User: The target is a DUF4248 domain-containing protein from Bacteroides, possibly just one domain of it.

Target sequence: MKGTDSTEEFRIRSYGKGELALMYFPGKTPKVAGKSFKKFVDEHPGLRDSLAKTGLKPLSRTYTPAQVRLIVEALGEP

Starting antibody Fv: VH: QVQLQESGPGLVKPSQTLSLTCSFSGFSRPFSLISAGWIRQPSGKGLEWLAYINGSGVKQYNPSLKSRLTISKDTSKNQVSLKITSVTAADTAVYFCARVKLFYFDYWGQGTLVTVSS VL: DIQMTQSTSSLSASVGDRVTITCRASQRINKFVAWYQQKPGKAVKLLIYYADNLQSGVPSRFSGSGSGTDYTLTISSLQQEDFATYFCQQGSSLPWTFGQGTKLEIK

Structure prediction before any mutation:
């Protein structure tokens, strides 16, 4: 991110779970970022249940745009 | 560039309700997605987290003050507000609003001093 | 509640010095720590998040490290504008809590 970054630019779209985790925890391995991100998703009040209602499966590799919106509303943009 | 500005009464009498407002500007995202919180600092002392409200409207309060705090968000005005009821001299502090990201505060306002005095 | 302890309340150093400020948590916080800079009359500024990630726009002379309960903020070559009070904050569990602060005075 540059010094005067006016930007950016996170878009609500589909993301890989690892891709999104690395955006919240840049410079980490996918495993470390994934574990850290899962902690906040699981512990945030109501978020796990809201994601489950959208049909999120434990083994899914991606979040849908609707799931990404729920995450961003809960945790803030990465 | 994100900017936050606190507005408060300056002086409040004991037992009254302290009302604070934080105005957000300079962000490209809908304000409805913004998570925000309040932190205070008594003179010469450390920082104390008070509350946050996220984009979904979920609220969390510091348990030590929970019964006296109300946080709210007005998306039409790009504002987050905090009320503290039944104030005492112990509530004298500089009050900051800040944007919440995950577990931390990436942009802060400059703070507004509130003095509780007879 | 998790207590964050900054054992040094005040430090004096000269421009060009390497400065280290420490923070200890009362239980493991798994790198969920942030560091902030506060100057009188100015908005508090985020420096470091997740123990060692540098916030965009923060000079590279600032760095963070640590794990478990022990965390540090380091300024590798102190500049005149670094006179400020520095706070750590844990984000591992609510309520989020801050250290008492370390005031850095430049000789």
């Amino acid at each position: 991110m540059k010094g005067t970054d006016s930007t950016e630019e996170f878009r609500i779209r589909s993301y890989g779970k690892g891709e999104l985790a690395l955006m919240y925890f840049p410079g980490k391995t996918p495993k470390v970022a994934g574990k850290s991100f899962k902690k906040f998703v699981d512990e945030h009040p109501g978020l796990r249940d809201s994601l489950a209602k959208t049909g999120l499966k434990p083994l899914s590799r991606t979040y849908t745009p609707a799931q990404v919106r729920l995450i961003v509303e809960a945790l803030g943009e990465p | 560039q994100v900017q936050l500005q606190e507005s408060g009464p300056g002086l409040v009498k004991p037992s009254q309700t302290l009302s604070l407002t934080c105005s957000f500007s300079g962000f490209s995202r809908p304000f409805s997605l913004i998570s925000a919180g309040w932190i205070r600092q008594p003179s010469g002392k450390g920082l104390e987290w008070l509350a946050y409200i996220n984009g979904s409207g979920v609220k969390q309060y510091n348990p030590s003050l929970k019964s006296r705090l109300t946080i709210s968000k007005d998306t039409s005005k790009n504002q987050v507000s905090l009320k503290i009821t039944s104030v005492t001299a112990a509530d004298t502090a500089v009050y900051f609003c800040a944007r919440v990201k995950l577990f931390y505060f990436d942009y802060w306002g400059q703070g507004t001093l509130v003095t509780v005095s007879s | 509640d998790i207590q964050m302890t900054q054992s040094t309340s005040s430090l004096s150093a000269s421009v060009g010095d390497r400065v280290t400020i420490t923070c200890r948590a009362s239980q493991r916080i798994n790198k969920f720590v942030a560091w902030y800079q506060q100057k009188p009359g100015k908005a508090v500024k985020l420096l470091i998040y997740y123990a060692d990630n540098l916030q965009s726009g923060v000079p590279s002379r600032f760095s963070g490290s640590g794990s478990g309960t022990d965390y540090t903020l380091t300024i590798s070559s102190l500049q005149q504008e670094d006179f400020a009070t520095y706070f750590c904050q844990q984000g591992s569990s609510l309520p989020w809590t801050f250290g008492q602060g370390t005031k850095l005075e430049i000789k």

What site does the antibody cover?

Advisor: A largely helical surface, where the target's Y24, F25, F40 and L75 form a hydrophobic patch, with lysines K28 and K39 and glutamates E73 and E77 nearby. All structures and effects on binding are a model's predictions, not measurements. Binder residues are marked HC or LC for heavy or light chain, and unmarked residues are the target's. Numbering is sequential along each chain.

User: HC R29 forms a salt bridge with E77 and hydrogen-bonds to F10's backbone; LC N53 hydrogen-bonds to K28 and P26's backbone. Are HC R29->K and LC N53->Y together predicted to favour binding?

Advisor: No, the prediction is very unfavourable, so the start remains the running best. The lysine only rests against E77, the tyrosine keeps P26 but loses K28, and the pose shifts. The lost polar contacts may matter, but neither change can be blamed alone.

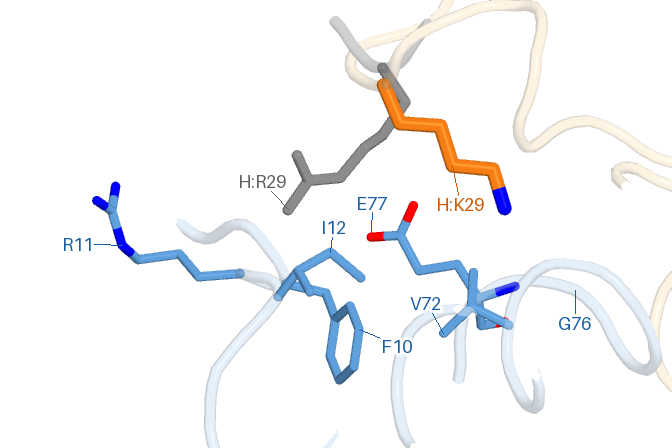
HC R29->K near F10 and E77, with the old side chain gray, the new one orange and target residues blue. In every panel, a dashed line is a polar contact in that particular model; the text goes by what most predictions agree on, which may be fewer bonds.

User: LC S92 hydrogen-bonds to K39 through its backbone. Statement: LC S92->D would impair predicted recognition. True?

Advisor: Not true; predicted recognition improves, and this becomes the running best. Aspartate keeps the backbone bond and adds a salt bridge with K39, which probably explains the gain.

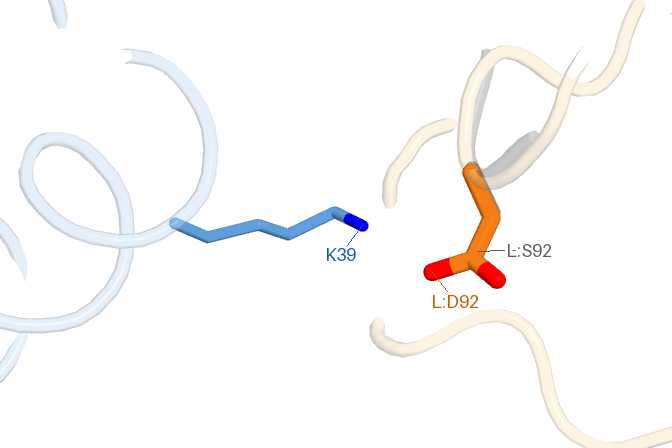
LC S92->D beside the target's K39.

User: HC R29 now pairs with E9 and E77 and contacts F10; HC K101 hydrogen-bonds to P78's backbone. True or false: HC R29->T with HC K101->N makes a weaker predicted binder.

Advisor: False; modelled binding barely shifts, and neither change is kept. Threonine hydrogen-bonds to E77, and asparagine to that residue's backbone, perhaps offsetting the lost salt bridges.

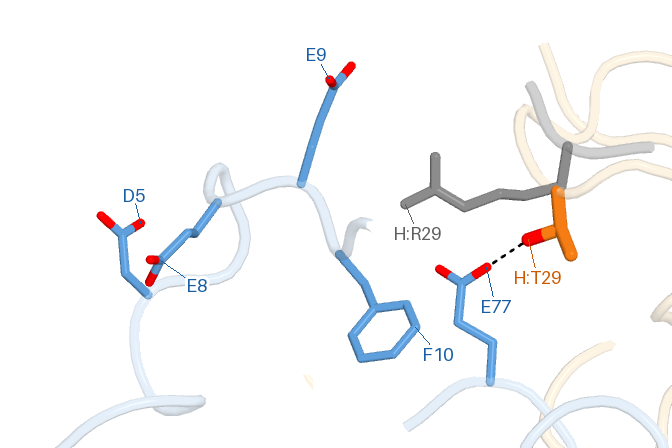
HC R29->T near the target's E9, F10 and E77.

User: Is HC K101->P, replacing that same lysine bonded to P78, expected to increase affinity?

Advisor: No; a large decrease is expected, so lysine stays. Proline only grazes L75, G76 and E77. Since the design with asparagine here holds up, the trouble is probably proline's rigid backbone and inability to donate a hydrogen bond, more than the lost charge.

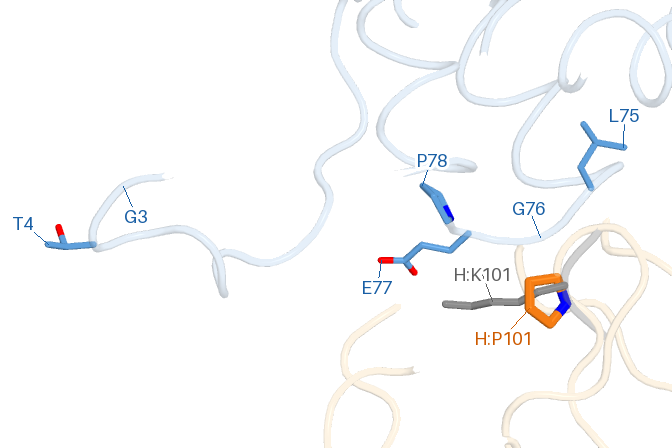
HC K101->P near the target's L75, G76, E77 and P78.

User: LC F32 lies against F25, S36, K39 and F40. Is modelled binding impaired by LC F32->M?

Advisor: Yes, it is predicted to suffer, and phenylalanine stays. Methionine reaches only K39 and F40, and LC D92 loses its backbone bond to K39. A flat ring likely covers this surface better than a flexible chain.

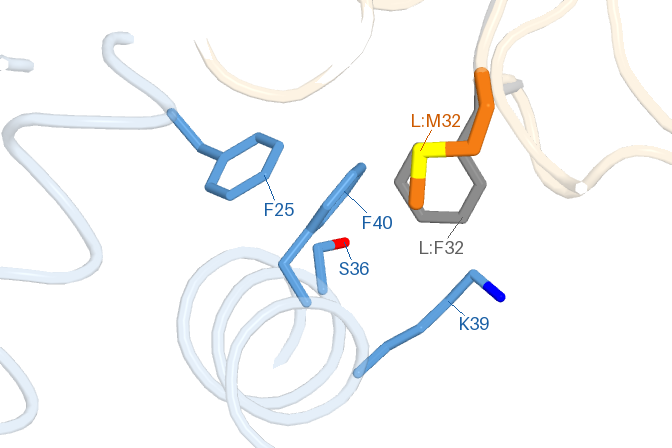
LC F32->M with the target's F25, S36, K39 and F40.

User: HC D106 and LC S56 have no lasting target contact. What would you expect from HC D106->R with LC S56->T?

Advisor: Expect weaker binding, likely; both are dropped. Neither new residue engages the target. HC R99 gains a salt bridge with E77 while HC R29 loses its bridge with E9, so the contacts offer no clear explanation.

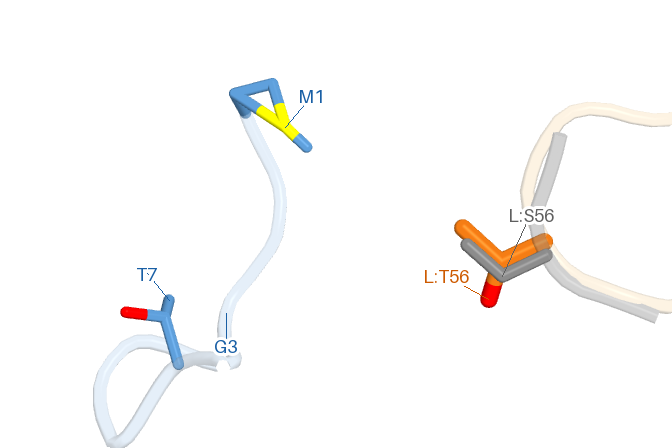
LC S56->T with the target's M1, G3 and T7.

User: HC L102 nestles among Y24, F25, F40 and L75, bonding backbone to backbone with L75; LC G91 just brushes F40. Could you say whether HC L102->V with LC G91->E is predicted to be favourable?

Advisor: It is predicted to be strongly unfavourable, and the running best stands. Valine loses F25, glutamate finds no steady partner, and the pose shifts, with HC N54 losing its bonds to H44 and A74. Either the shorter side chain or the unpaired charge could be responsible.

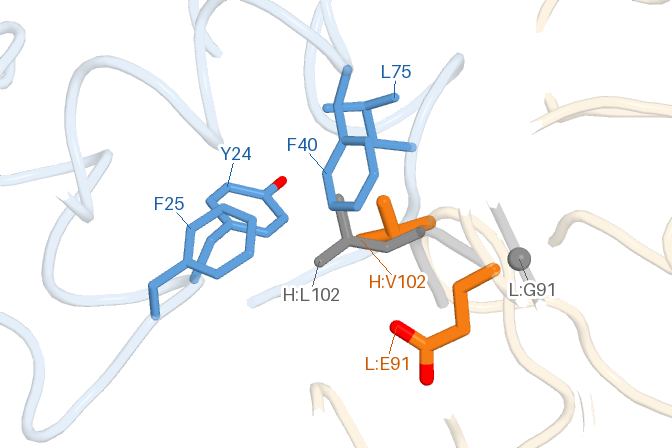
HC L102->V and LC G91->E with the target's Y24, F25, F40 and L75.

User: LC L54 makes no stable target contact. Statement: LC L54->I would impair modelled recognition. True?

Advisor: Not true; modelled recognition stays steady, and leucine is retained. Isoleucine also sits outside the interface, which may explain the tolerance, although HC R29's bridge to E9 and HC K101's bond to P78 disappear.

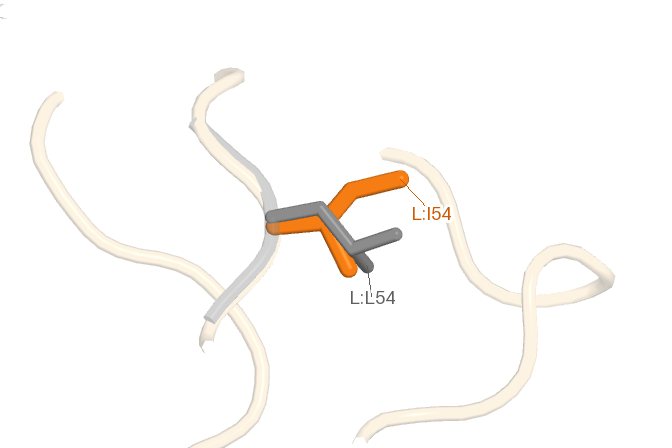
LC L54->I, with no target residue close enough to show.

User: HC F27 has no steady target partner, while LC D92 holds K39. True or false: HC F27->K with LC D92->W weakens predicted binding.

Advisor: True, predicted binding is much weaker, so both are discarded. Tryptophan leans on E43 instead of holding K39, the lysine stays unengaged, and HC contacts with H44, P45 and A74 are lost. Losing the K39 salt bridge plausibly contributes, though replacing HC F27 might also unsettle its loop.

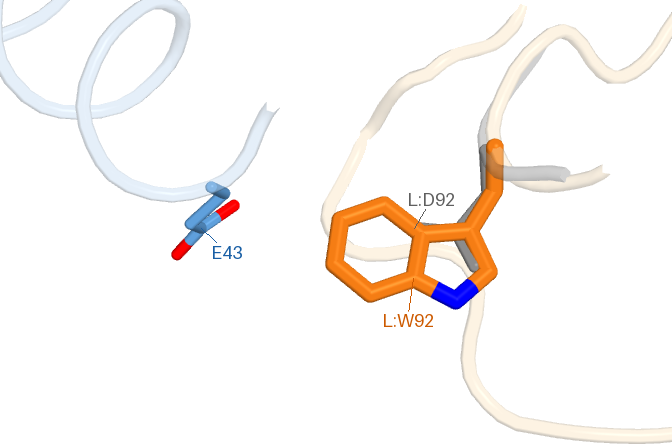
LC D92->W near the target's E43, with the old binder laid onto the new pose.

User: HC S28 hardly reaches D5, and HC Y104 has no consistent target contact. Is HC S28->N with HC Y104->F expected to increase affinity?

Advisor: Yes, an increase is expected, and both join LC D92 in the running best. Asparagine hydrogen-bonds to E9, and phenylalanine meets F40. The pose shifts, bringing HC L33 onto I12 while HC Y52 and HC N54 lose their hold on H44. Both the new polar bond and the extra aromatic packing may help; their shares cannot be separated.

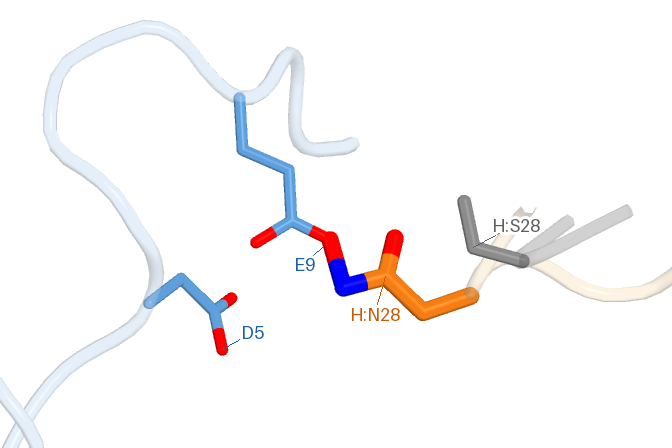
HC S28->N near the target's D5 and E9.

User: HC L102 still touches Y24, F25, F40 and L75. Is predicted binding impaired by HC L102->V alone?

Advisor: Yes, severely in the prediction, so leucine stays. Valine keeps the backbone bond with L75 but again misses F25. With the change now isolated, leucine's extra reach appears important for filling the hydrophobic patch.

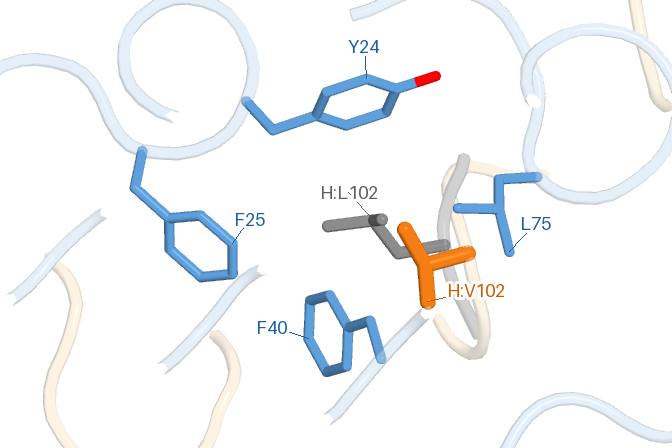
HC L102->V among the target's Y24, F25, F40 and L75.

User: LC Y50 rests on F25, S36 and F40. What would you expect if LC Y50->H were applied?

Advisor: Expect weaker binding, so tyrosine is kept. Histidine retains F25 and F40 but loses S36. Its smaller, more polar ring probably covers this surface less well.

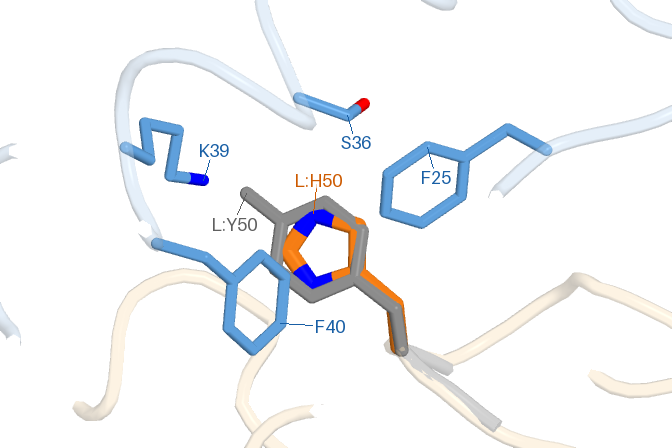
LC Y50->H with the target's F25, S36, K39 and F40.

User: HC F103 contacts F40, E43, H44 and L75. Is HC F103->M a favourable change for predicted binding?

Advisor: No, it is predicted to be unfavourable and is not adopted. Methionine loses L75 while keeping the others. As at LC F32, hydrophobicity alone seems not to replace a broad ring.

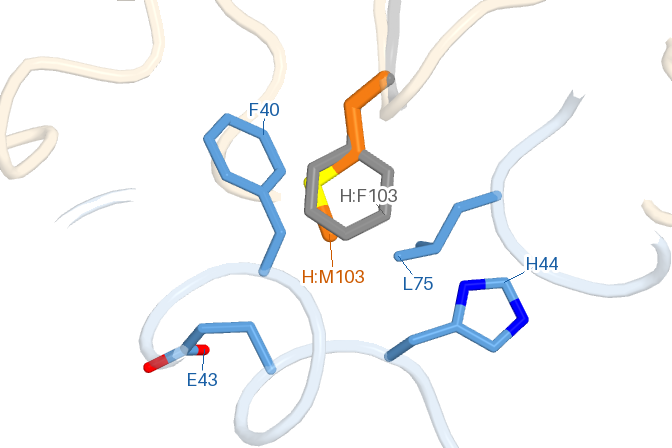
HC F103->M with the target's F40, E43, H44 and L75.

User: LC D52 holds K28 by a salt bridge and a backbone hydrogen bond. Statement: LC D52->N would impair computed recognition. True?

Advisor: Not true; computed recognition holds steady, and the running best is unchanged. Asparagine keeps only the backbone bond. The salt bridge apparently adds little, as often happens when water competes for surface charges.

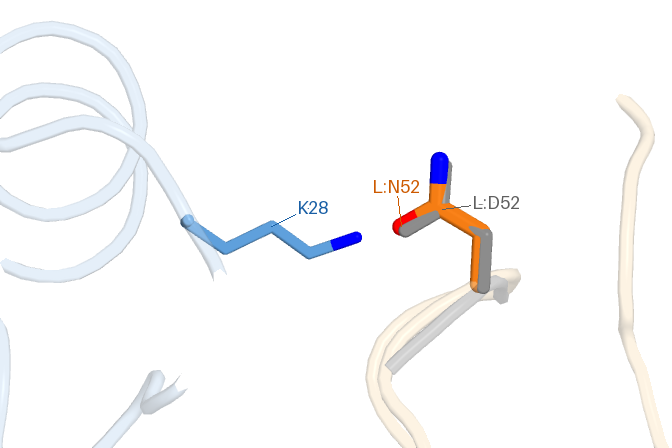
LC D52->N beside the target's K28.

User: HC R29 lies against F10 and E77, bonding to the former's backbone and pairing with the latter's charge. True or false: HC R29->L makes a weaker predicted binder.

Advisor: False, it is predicted to bind more strongly and becomes the running best. Leucine sits against F10, I12 and E77, while HC N28 trades its bond to E9 for bonds to E77 and F10's backbone. Leucine likely supplies nonpolar packing while its neighbour takes over the polar role. The earlier lysine and threonine designs lack HC N28, so the gain may depend on this setting.

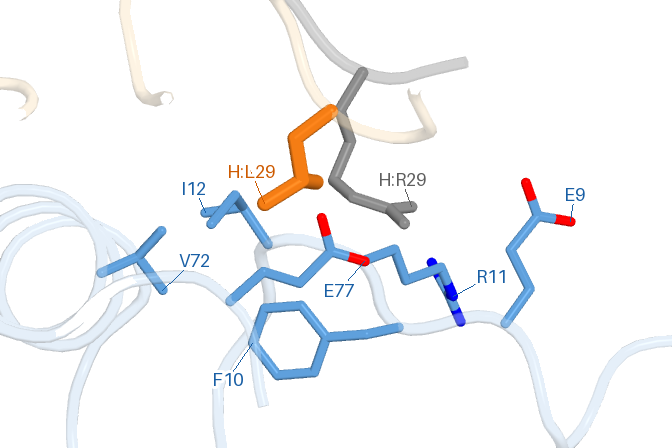
HC R29->L near the target's F10, I12 and E77.

User: HC L33 touches I12, R69 and E73; LC Y50 covers F25, S36 and F40. Is HC L33->R with LC Y50->D expected to increase affinity?

Advisor: No; a large decrease is expected, and neither is kept. Arginine bridges to E77 but leaves R69 and E73. Aspartate gains a backbone bond to K28 but leaves S36 and F40. The pose shifts, and HC N28 and HC L29 lose F10. The new polar contacts apparently cannot repay the lost packing.

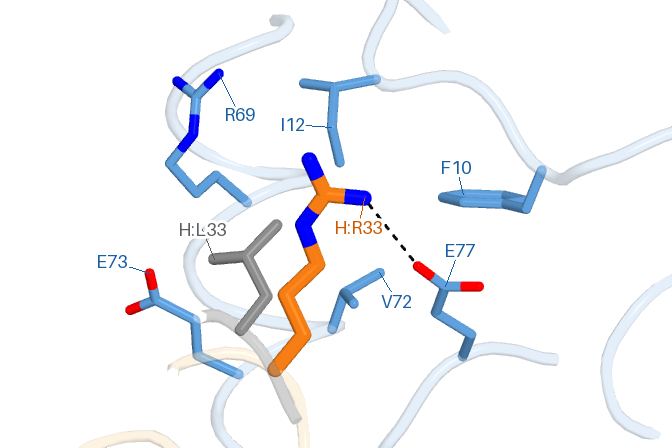
HC L33->R with the target's I12, R69, E73 and E77.

User: HC F104 meets F40, and framework residue LC Y49 touches F25 and hydrogen-bonds to Y24's backbone. Is modelled binding impaired by HC F104->M with LC Y49->N?

Advisor: Yes, modelled binding is greatly impaired, so both rings stay. Neither replacement holds a steady target contact. Stripping aromatic cover from F25 and F40 is the likely cause, though each change's share is unknown.

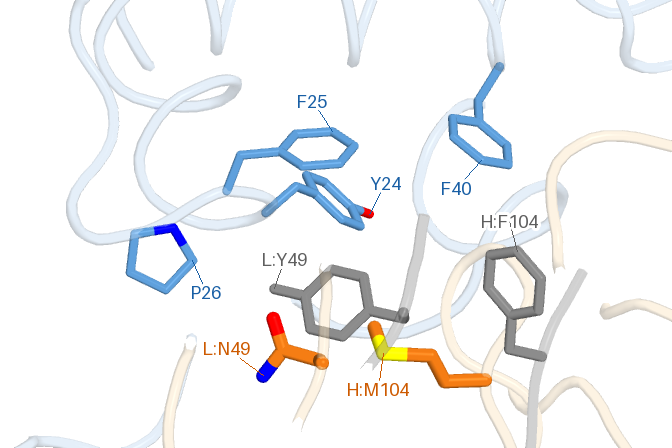
LC Y49->N and HC F104->M with the target's Y24, F25, P26 and F40.

User: HC N54 only skims H44, E73 and A74, and LC Y50 still covers F25, S36 and F40. What would you expect from HC N54->D with LC Y50->W?

Advisor: Expect roughly unchanged binding; the running best stands. Aspartate remains marginal, while tryptophan keeps tyrosine's partners, adds K39 and hydrogen-bonds to S36. A large ring seems acceptable here, although the two changes could offset each other.

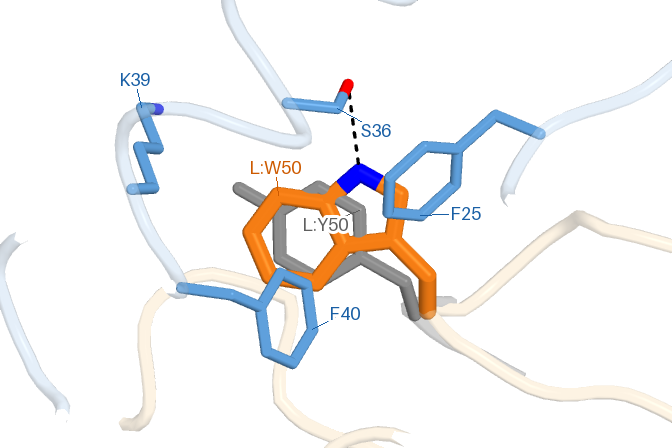
LC Y50->W with the target's F25, S36, K39 and F40.

User: Which design is best overall?

Advisor: The one carrying LC S92->D, HC S28->N, HC Y104->F and HC R29->L. Its predicted binding is far better than the start's, and its interface is modelled with confidence.

Final sequence: VH: QVQLQESGPGLVKPSQTLSLTCSFSGFNLPFSLISAGWIRQPSGKGLEWLAYINGSGVKQYNPSLKSRLTISKDTSKNQVSLKITSVTAADTAVYFCARVKLFFFDYWGQGTLVTVSS VL: DIQMTQSTSSLSASVGDRVTITCRASQRINKFVAWYQQKPGKAVKLLIYYADNLQSGVPSRFSGSGSGTDYTLTISSLQQEDFATYFCQQGDSLPWTFGQGTKLEIK

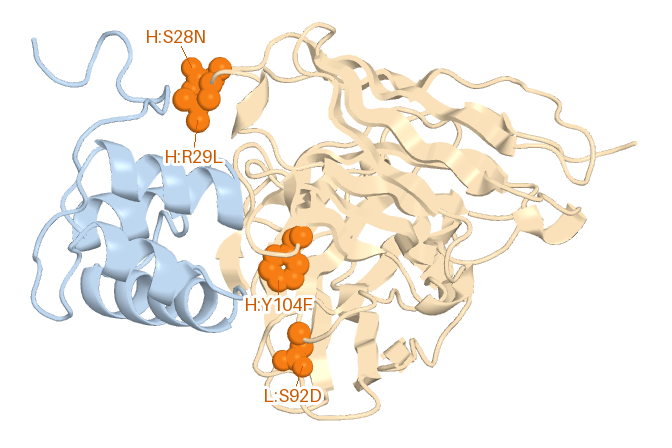
The whole final complex, with the target pale blue, the binder pale orange and side chains that differ from the start as orange spheres.

User: What does this target want from a binder?

Advisor: The predictions chiefly favour close hydrophobic cover of Y24, F25, F40 and L75. That means leucine at HC 102, long enough to reach F25, with phenylalanine at HC 103 and LC 32 and a large aromatic at LC 50. Rings at HC 104 and LC 49 also look useful, though that evidence comes from paired changes.

Around this core, they favour aspartate at LC 92 facing K39, and leucine at HC 29 against F10 and I12, beside a hydrogen-bonding asparagine at HC 28. HC L33 extends the packing toward R69 and E73. Salt bridges vary in value: the one to K39 appears helpful, while those from LC D52 and HC R29 seem replaceable.

The predictions argue against shortening HC L102, putting proline at HC 101, swapping interface rings for methionine or smaller polar residues, and giving up established packing for new charges.